# Substitutions in an antibody Fv against a DUF86 protein

A single tryptophan lay among the aliphatic and acidic residues of a mostly helical site on the target, a DUF86 domain-containing protein from a Dehalococcoidia bacterium. The binder was an antibody Fv. Every structure and binding effect described here was computed by a model, and none was measured.

Target: MYNNQRDWRLRLSDIRDSAEKVLRYVQGMDFDTFSQDQRTIDAVIRNFEIIGEAARHVPDEFKSAHSHISWRETTRMRNRLIHGYFGVNVAIVWDTIVNDLPPLLSSIRELVESHPYTTDHN

Starting design: VH: EVHLLESGGNLVQPGGSLRLSCAASGFTLIKYTMSWVRQAPGKGLEWVSGVRPFTDKTDYADAVKGRFTITRDNSKNTLYLQMNSLRAEDTAIYYCAKKLGFDRNIKGSSWGQGTLVTVSS VL: DIQMTQSPSSLSASVGDRVTITCQASQDILIFLAWYQQKPGKAPELRIYDISNLATGVPSRFSGSGSGTDFTFTISSLQPEDIATYYCQQYMSLPLTFGPGTKVDIK

Structure prediction before any mutation:
Amino acid sequence: MYNNQRDWRLRLSDIRDSAEKVLRYVQGMDFDTFSQDQRTIDAVIRNFEIIGEAARHVPDEFKSAHSHISWRETTRMRNRLIHGYFGVNVAIVWDTIVNDLPPLLSSIRELVESHPYTTDHN
Amino acid sequence: EVHLLESGGNLVQPGGSLRLSCAASGFTLIKYTMSWVRQAPGKGLEWVSGVRPFTDKTDYADAVKGRFTITRDNSKNTLYLQMNSLRAEDTAIYYCAKKLGFDRNIKGSSWGQGTLVTVSS
Amino acid sequence: DIQMTQSPSSLSASVGDRVTITCQASQDILIFLAWYQQKPGKAPELRIYDISNLATGVPSRFSGSGSGTDFTFTISSLQPEDIATYYCQQYMSLPLTFGPGTKVDIK
């Protein structure tokens, strides 16, 4: 049976790929190094936007079946970063990378592998 | 030179309270994840609590939640662990540690030498 | 919580022997695995981080490998100063958890 929600499996891959990019971008950094690297900060924020948007398009039934992932927090990932008059709070960005992103990536990898997108759907 | 010095370990009775201190030098405490880890005599390592860089966000192991409080005094560059309602199973050497895992780069992790807490009647 | 196990719980080997310690995580911990050495009466010291990277000043006889949930720590040629207990630790998620330790002695 062809599934009209084919895009949500691609959305899982989008979350995985962007989370992997962020972790690669900050590998070997601590907060002091990260906070001084505006290019890396901007790249991380862009990937958080991609993660948040992709998570919005995952079906509610799928989210309910996999509630060990904090889907609400994942969808709102970019919104948590905006703080204050002059933009992004880098400490909140770093906290998200360190504490939220690795468990999300671990769980999403498992979901992508157990829900593969096949060429039969294209 | 990074240095961590724990103090305040003592003999206390069950139900008692104790405050441990960790004086940090050679680095600015608020910039790094700071943790308490304990080791009961002859046993392995158990993470107890941590505080995140630049935030007041704190985390606790279930065994100590509600009884222990981690705090940071940035003006003294000192980490504290307030331990209340102490139990015999809290008997351990308590280590203060820099960069145990909230930072994705733990290359520069460092531990103090520990302070012994004994909870006994 | 992510549970960490180690094998063996203890071992004895001769100077110059190859020593291998294994560690398993109860779920995928990505690359976030460290190995610590604790000599008797001393604090733990980081030896390996991110599965396979040597910490500063660690001799090249120490190595780490593995992926996902299964990890190995190796001393290629055991020396007398390597008498210690070795712990793996995951730092992917809270609570941070350690393996139960492997005691290494010289015969």

Binder residues carry the prefix HC (heavy chain) or LC (light chain) and are numbered sequentially along each chain. Unprefixed residues belong to the target. Each trial was compared with the working design, the best one up to that point.

## Trial 1: lysine in place of LC Phe32

With lysine in place of LC Phe32, the design was far less likely to bind, by the model. The CDR-L1 ring had rested against Leu23 and Pro102, whereas the variant could not be placed reliably. A charged amine probably suited this nonpolar surface poorly.

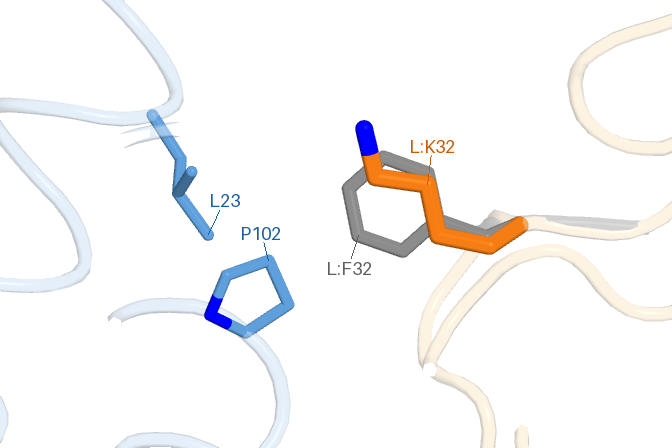
Lysine (orange) in place of LC Phe32 (gray), overlaid on the earlier pose with target Leu23 and Pro102 (blue). Here and below, any dashes link polar atoms that lie close in one sampled model; the description keeps to bonds found in a majority of the models.

## Trial 2: isoleucine in place of HC Arg104

Isoleucine in place of HC Arg104 outperformed in silico and entered the working design. In CDR-H3, arginine had lain against Val98. Isoleucine also reached Val26 and Ile97, and LC Ser93 gained contact with Pro103. A branched hydrocarbon plausibly matched this aliphatic patch better than a charged group did.

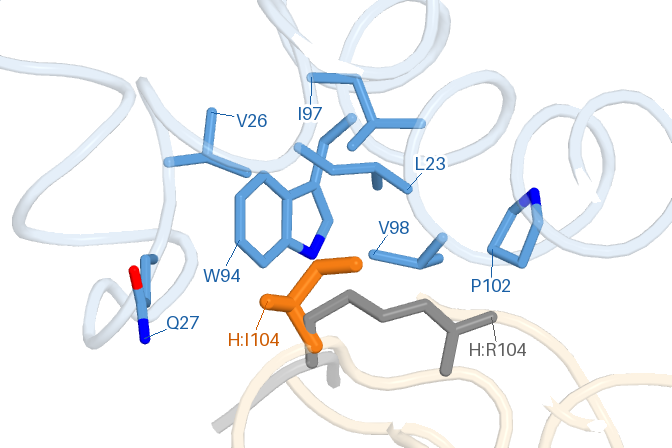
Isoleucine in place of HC Arg104, with target Val26, Ile97 and Val98.

## Trial 3: phenylalanine in place of LC Leu30, arginine in place of LC Met92

Phenylalanine in place of LC Leu30, together with arginine in place of LC Met92, had a strongly negative predicted effect. The leucine had fitted against Pro102, Leu105, Ser106 and Arg109, and the CDR-L3 methionine against Pro102, Pro103 and Ser106. No dependable binding mode remained. Added bulk or charge may have disrupted the fit, but neither substitution could be blamed individually.

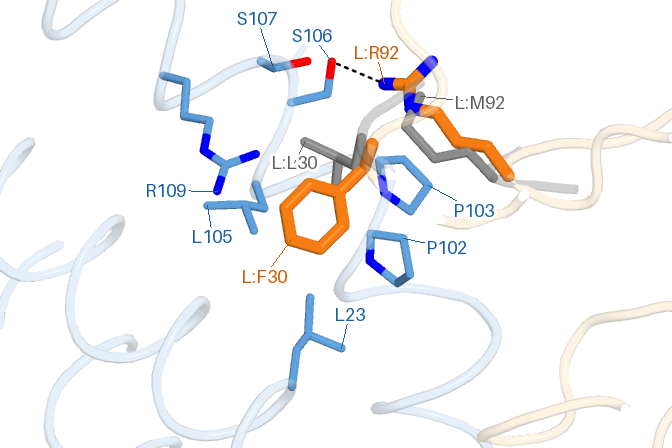
Phenylalanine in place of LC Leu30 and arginine in place of LC Met92, with target Pro102, Leu105, Ser106 and Arg109.

## Trial 4: methionine in place of HC Phe54, isoleucine in place of LC Ser93

Methionine in place of HC Phe54 and isoleucine in place of LC Ser93 left the prediction essentially unchanged and were not kept. In CDR-H2, methionine preserved the ring's contact with Phe31 but lost that with Ala91. Isoleucine met Pro103, as serine had. Both seemed tolerated, although opposing effects could have cancelled.

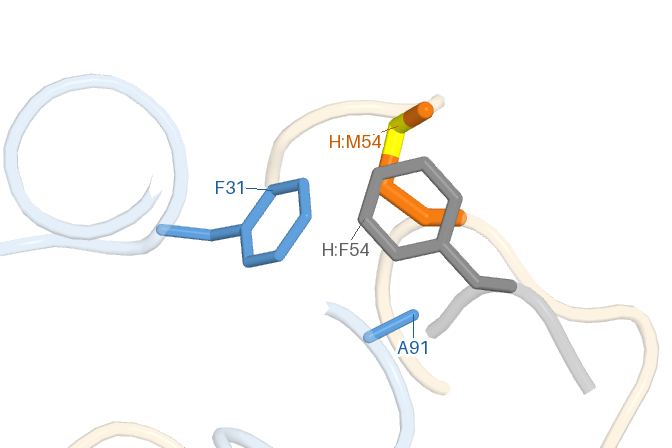
Methionine in place of HC Phe54, with target Phe31 and Ala91.

## Trial 5: glutamate in place of HC Lys31

Glutamate in place of HC Lys31 underperformed badly in silico. This CDR-H1 lysine had formed a salt bridge with Asp32, and the model found no convincing arrangement for the variant. The charge reversal presumably turned attraction into repulsion.

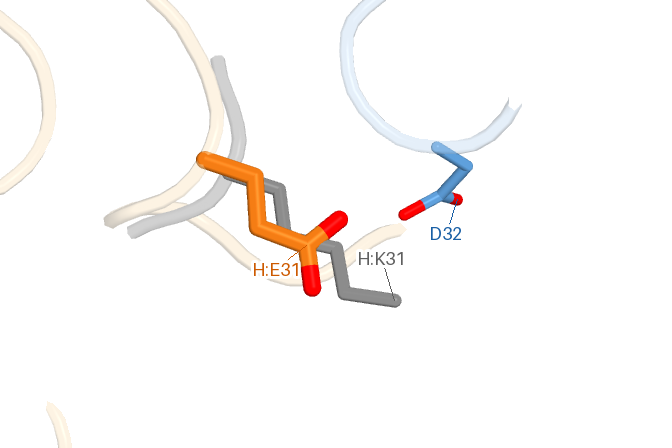
Glutamate in place of HC Lys31, overlaid on the earlier pose with target Asp32.

## Trial 6: threonine in place of LC Ser93

Threonine in place of LC Ser93 was about neutral in the model and was set aside. Serine had leaned on Pro103, while threonine only grazed it, suggesting that this contact contributed little.

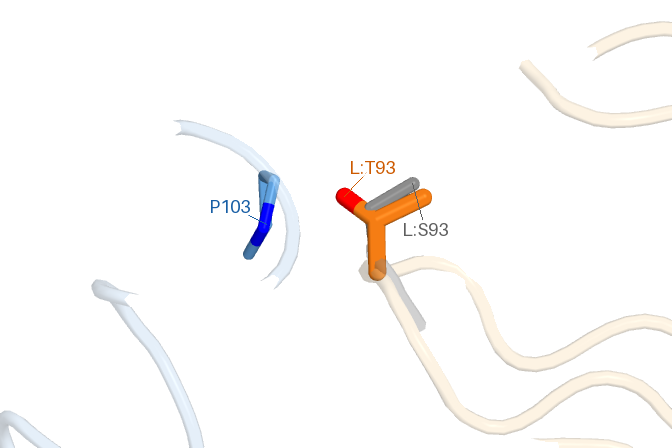
Threonine in place of LC Ser93, with target Pro103.

## Trial 7: arginine in place of HC Ile104, proline in place of LC Ser93

The predicted effect of arginine in place of HC Ile104, combined with proline in place of LC Ser93, was large and negative. Arginine hydrogen-bonded to the Leu23 backbone and still met Val26, but gave up Ile97 and Val98. Proline scarcely reached Pro103. Lost nonpolar contact was consistent with trial 2, though proline may also have constrained CDR-L3.

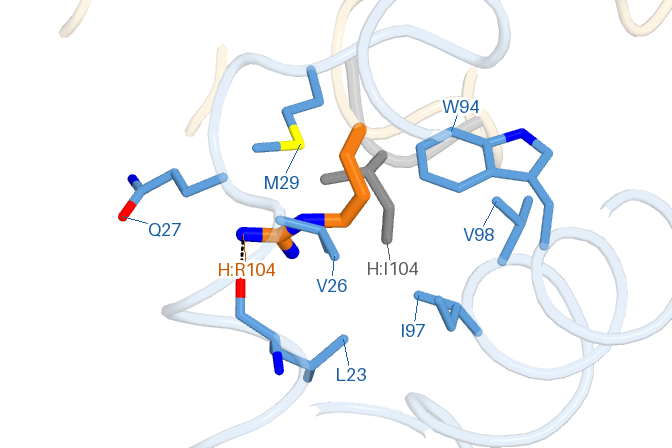
Arginine in place of HC Ile104, with target Leu23, Val26, Ile97 and Val98.

## Trial 8: tyrosine in place of HC Arg52

Tyrosine in place of HC Arg52 made binding much less likely, by the model. The CDR-H2 arginine had formed a salt bridge with Asp95 and lain against Asn99, and with tyrosine the complex became uncertain. A neutral ring probably could not replace a positive charge on this acidic stretch.

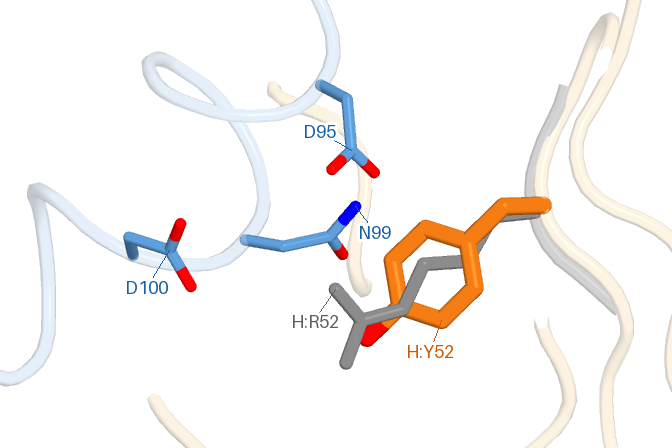
Tyrosine in place of HC Arg52, overlaid on the earlier pose with target Asp95, Asn99 and Asp100.

## Trial 9: tryptophan in place of LC Met92

Tryptophan in place of LC Met92 underperformed by a wide margin in silico. Methionine had nestled against Pro102, Pro103 and Ser106, but the variant had no well-defined position on the target. The rigid indole was perhaps too large for a space that suited a slender, flexible chain.

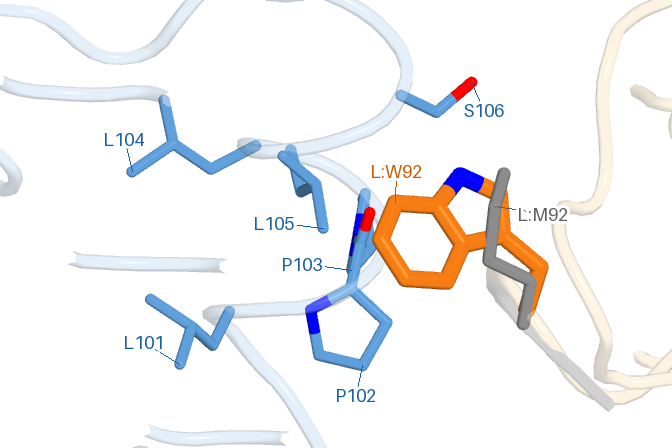
Tryptophan in place of LC Met92, overlaid on the earlier pose with target Pro102, Pro103 and Ser106.

## Trial 10: aspartate in place of HC Lys57

Aspartate in place of HC Lys57 had a positive predicted effect and joined the working design. The CDR-H2 salt bridge to Asp95 gave way to a close approach of like charges, which did not explain the gain. However, the binder shifted: HC Lys31 settled against Phe31 and Asp32, and HC Thr33 hydrogen-bonded to Asn99. These contacts may have outweighed the repulsion.

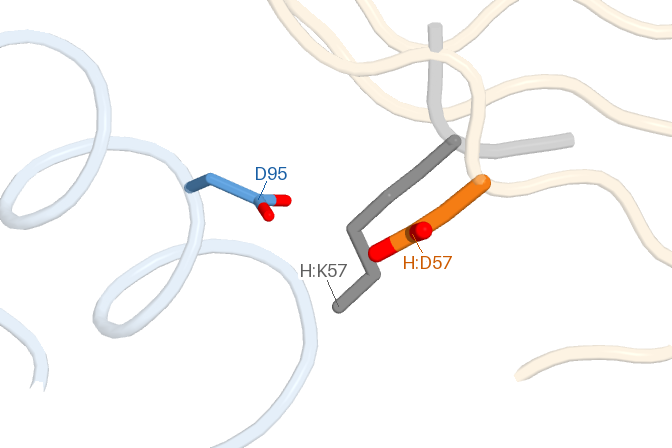
Aspartate in place of HC Lys57, with target Asp95.

## Trial 11: leucine in place of HC Pro53, arginine in place of HC Ile104

Given leucine in place of HC Pro53 and arginine in place of HC Ile104, the design was much less likely to bind, by the model. The CDR-H2 proline had sat against Asp95, while the isoleucine had no persistent target contact in the shifted pose. The variant yielded no trustworthy complex, and this trial alone could not separate the substitutions.

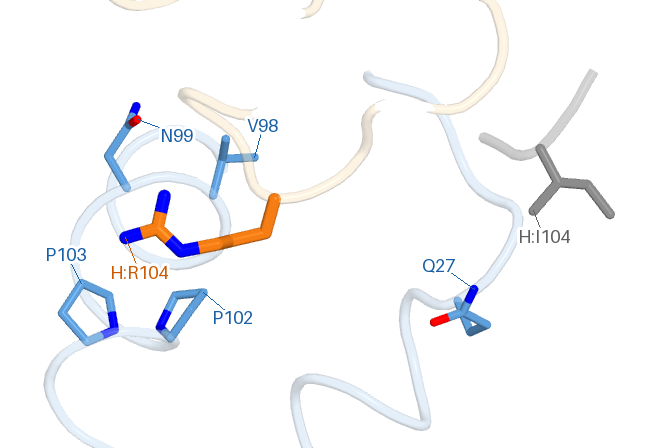
Arginine in place of HC Ile104, overlaid on the earlier pose with target Val98, Asn99 and Pro102.

## Trial 12: leucine in place of HC Pro53

On its own, leucine in place of HC Pro53 had a strongly negative predicted effect. Leucine met Trp94 rather than Asp95, and LC Phe32 gained contact with Leu23. Meanwhile, HC Thr33 lost its hydrogen bond to Asn99, and HC Lys31 and HC Arg52 no longer fitted closely against Asp32 and Asp95, respectively. The compact, rigid proline had probably helped position these neighbors.

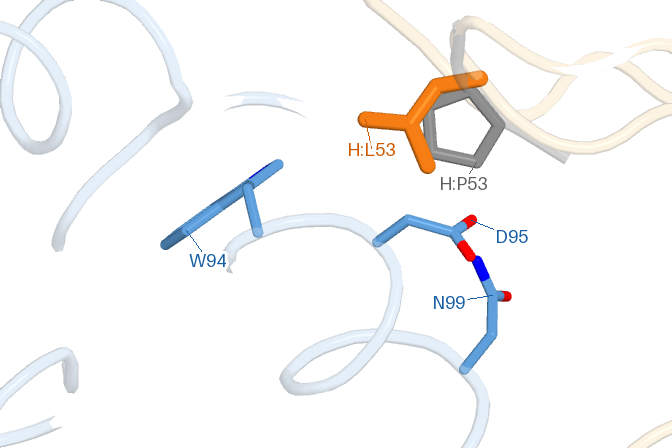
Leucine in place of HC Pro53, with target Trp94, Asp95 and Asn99.

## Trial 13: arginine in place of HC Ile104

Arginine in place of HC Ile104, tested alone, underperformed severely in silico. The model could not settle on a binding mode, although the isoleucine had made no lasting target contact. Lost contacts therefore did not explain the result; a long, charged side chain may have been hard to accommodate.

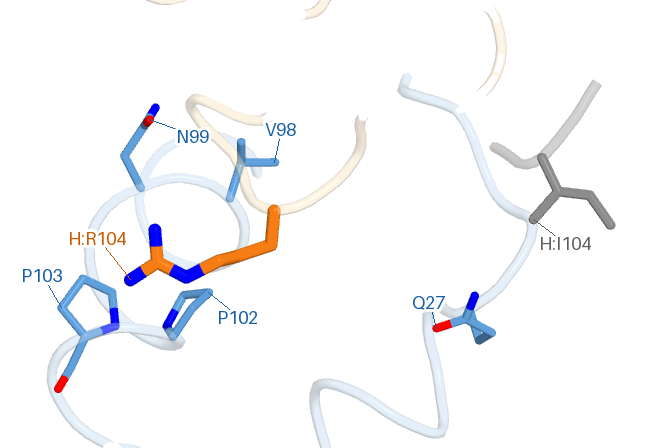
Arginine in place of HC Ile104, overlaid on the earlier pose with target Gln27, Val98 and Pro102.

## Trial 14: arginine in place of HC Ile104, phenylalanine in place of LC Ile31

With arginine in place of HC Ile104 and phenylalanine in place of LC Ile31, the design was less likely to bind, by the model. Unlike the isoleucine it replaced, arginine engaged the target, hydrogen-bonding to the Val98 backbone and lying against Pro102. In CDR-L1, phenylalanine met Leu23 and Gln27, where isoleucine had only brushed Gln27.

The binder moved, and HC Asn105 gained a hydrogen bond to the Met29 backbone, but HC Lys31 lost Phe31 and its salt bridge with Asp32. Comparison with trial 13 suggested that the new ring partly offset the arginine's cost.

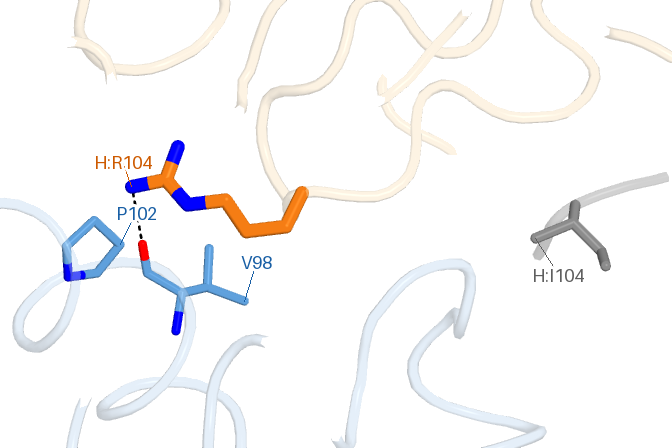
Arginine in place of HC Ile104, with target Val98 and Pro102 and the earlier binder overlaid on the new pose.

## Trial 15: serine in place of HC Asp103, glutamate in place of LC Pro95

Serine in place of HC Asp103, paired with glutamate in place of LC Pro95, outperformed in silico, and both entered the working design. The CDR-H3 aspartate had made a backbone-to-backbone hydrogen bond with Met29 and pressed against Asp30. Serine instead lay against Gly28 and Met29. HC Lys99 gained a hydrogen bond to Asn99, while LC Ser93 left Pro103.

Removing a negative charge beside Asp30 may have helped. Neither residue at LC position 95 touched the target consistently, but an indirect effect through CDR-L3 remained possible, so the credit belonged to the pair.

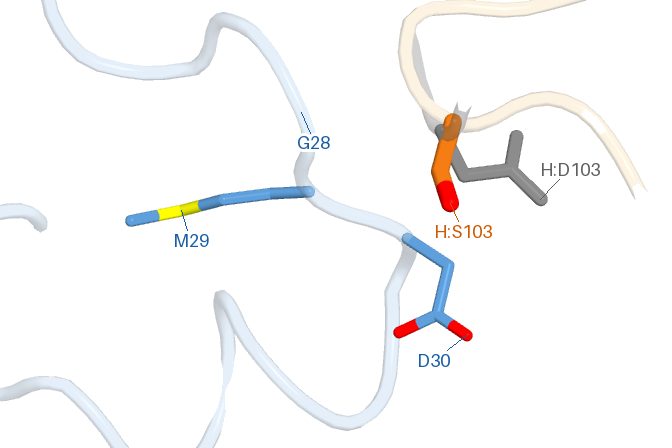
Serine in place of HC Asp103, with target Gly28, Met29 and Asp30.

## Trial 16: aspartate in place of HC Phe54

For aspartate in place of HC Phe54, the predicted effect was sharply negative. The ring had rested on Phe31 and Ala91, whereas aspartate merely skimmed Asn89, Ala91 and Ile92. HC Lys31 lost its contact and salt bridge with Asp32. HC Ser103 gained a backbone hydrogen bond with Met29, and HC Asp57 moved away from Asp95, but these changes did not compensate. Given the apparent tolerance of methionine, this position probably needed nonpolar bulk.

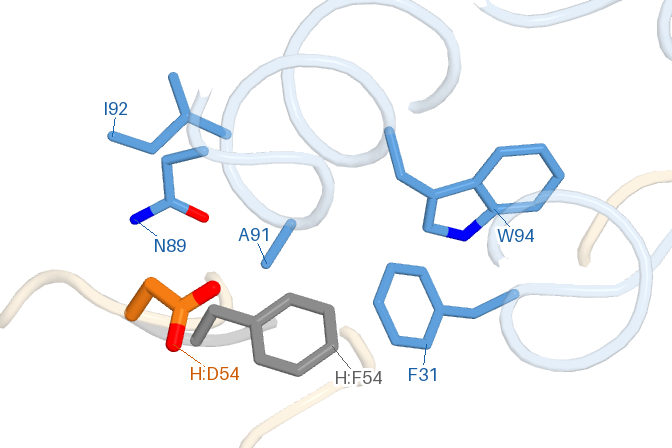
Aspartate in place of HC Phe54, with target Phe31, Asn89, Ala91 and Ile92.

## The final design

The best design came from trial 15 and carried HC Asp57, HC Ser103, HC Ile104 and LC Glu95. By the model, it was far more likely to bind than the starting design, and its interface was predicted with confidence.

Final design: VH: EVHLLESGGNLVQPGGSLRLSCAASGFTLIKYTMSWVRQAPGKGLEWVSGVRPFTDDTDYADAVKGRFTITRDNSKNTLYLQMNSLRAEDTAIYYCAKKLGFSINIKGSSWGQGTLVTVSS VL: DIQMTQSPSSLSASVGDRVTITCQASQDILIFLAWYQQKPGKAPELRIYDISNLATGVPSRFSGSGSGTDFTFTISSLQPEDIATYYCQQYMSLELTFGPGTKVDIK

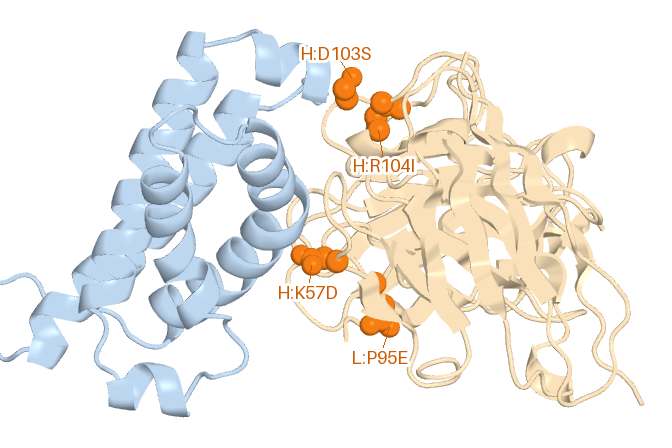
The whole final complex, with the target pale blue, the binder pale orange and side chains that differ from the start as orange spheres.

## What the predictions favored at this site

The predictions favored positive charges at HC Lys31, facing Asp32, and HC Arg52, facing Asp95 and Asp100, with HC Thr33 and HC Lys99 hydrogen-bonding to Asn99. Not every salt bridge was worth keeping, since aspartate outperformed lysine at HC position 57.

Nonpolar contacts carried much of the remaining interface. HC Phe102, never substituted, lay against Leu23, Val26, Trp94, Ile97 and Val98. The model favored a sizeable nonpolar residue at HC position 54 beside Phe31, proline at HC position 53, and isoleucine over arginine at HC position 104. LC Leu30, LC Phe32 and LC Met92 covered the surface around Pro102. Serine at HC position 103 was supported only together with LC Glu95.

The predictions argued against removing the positive charge at HC position 31 or 52, introducing a charge at LC position 32 or HC position 54, and crowding LC position 92 with a bulky ring.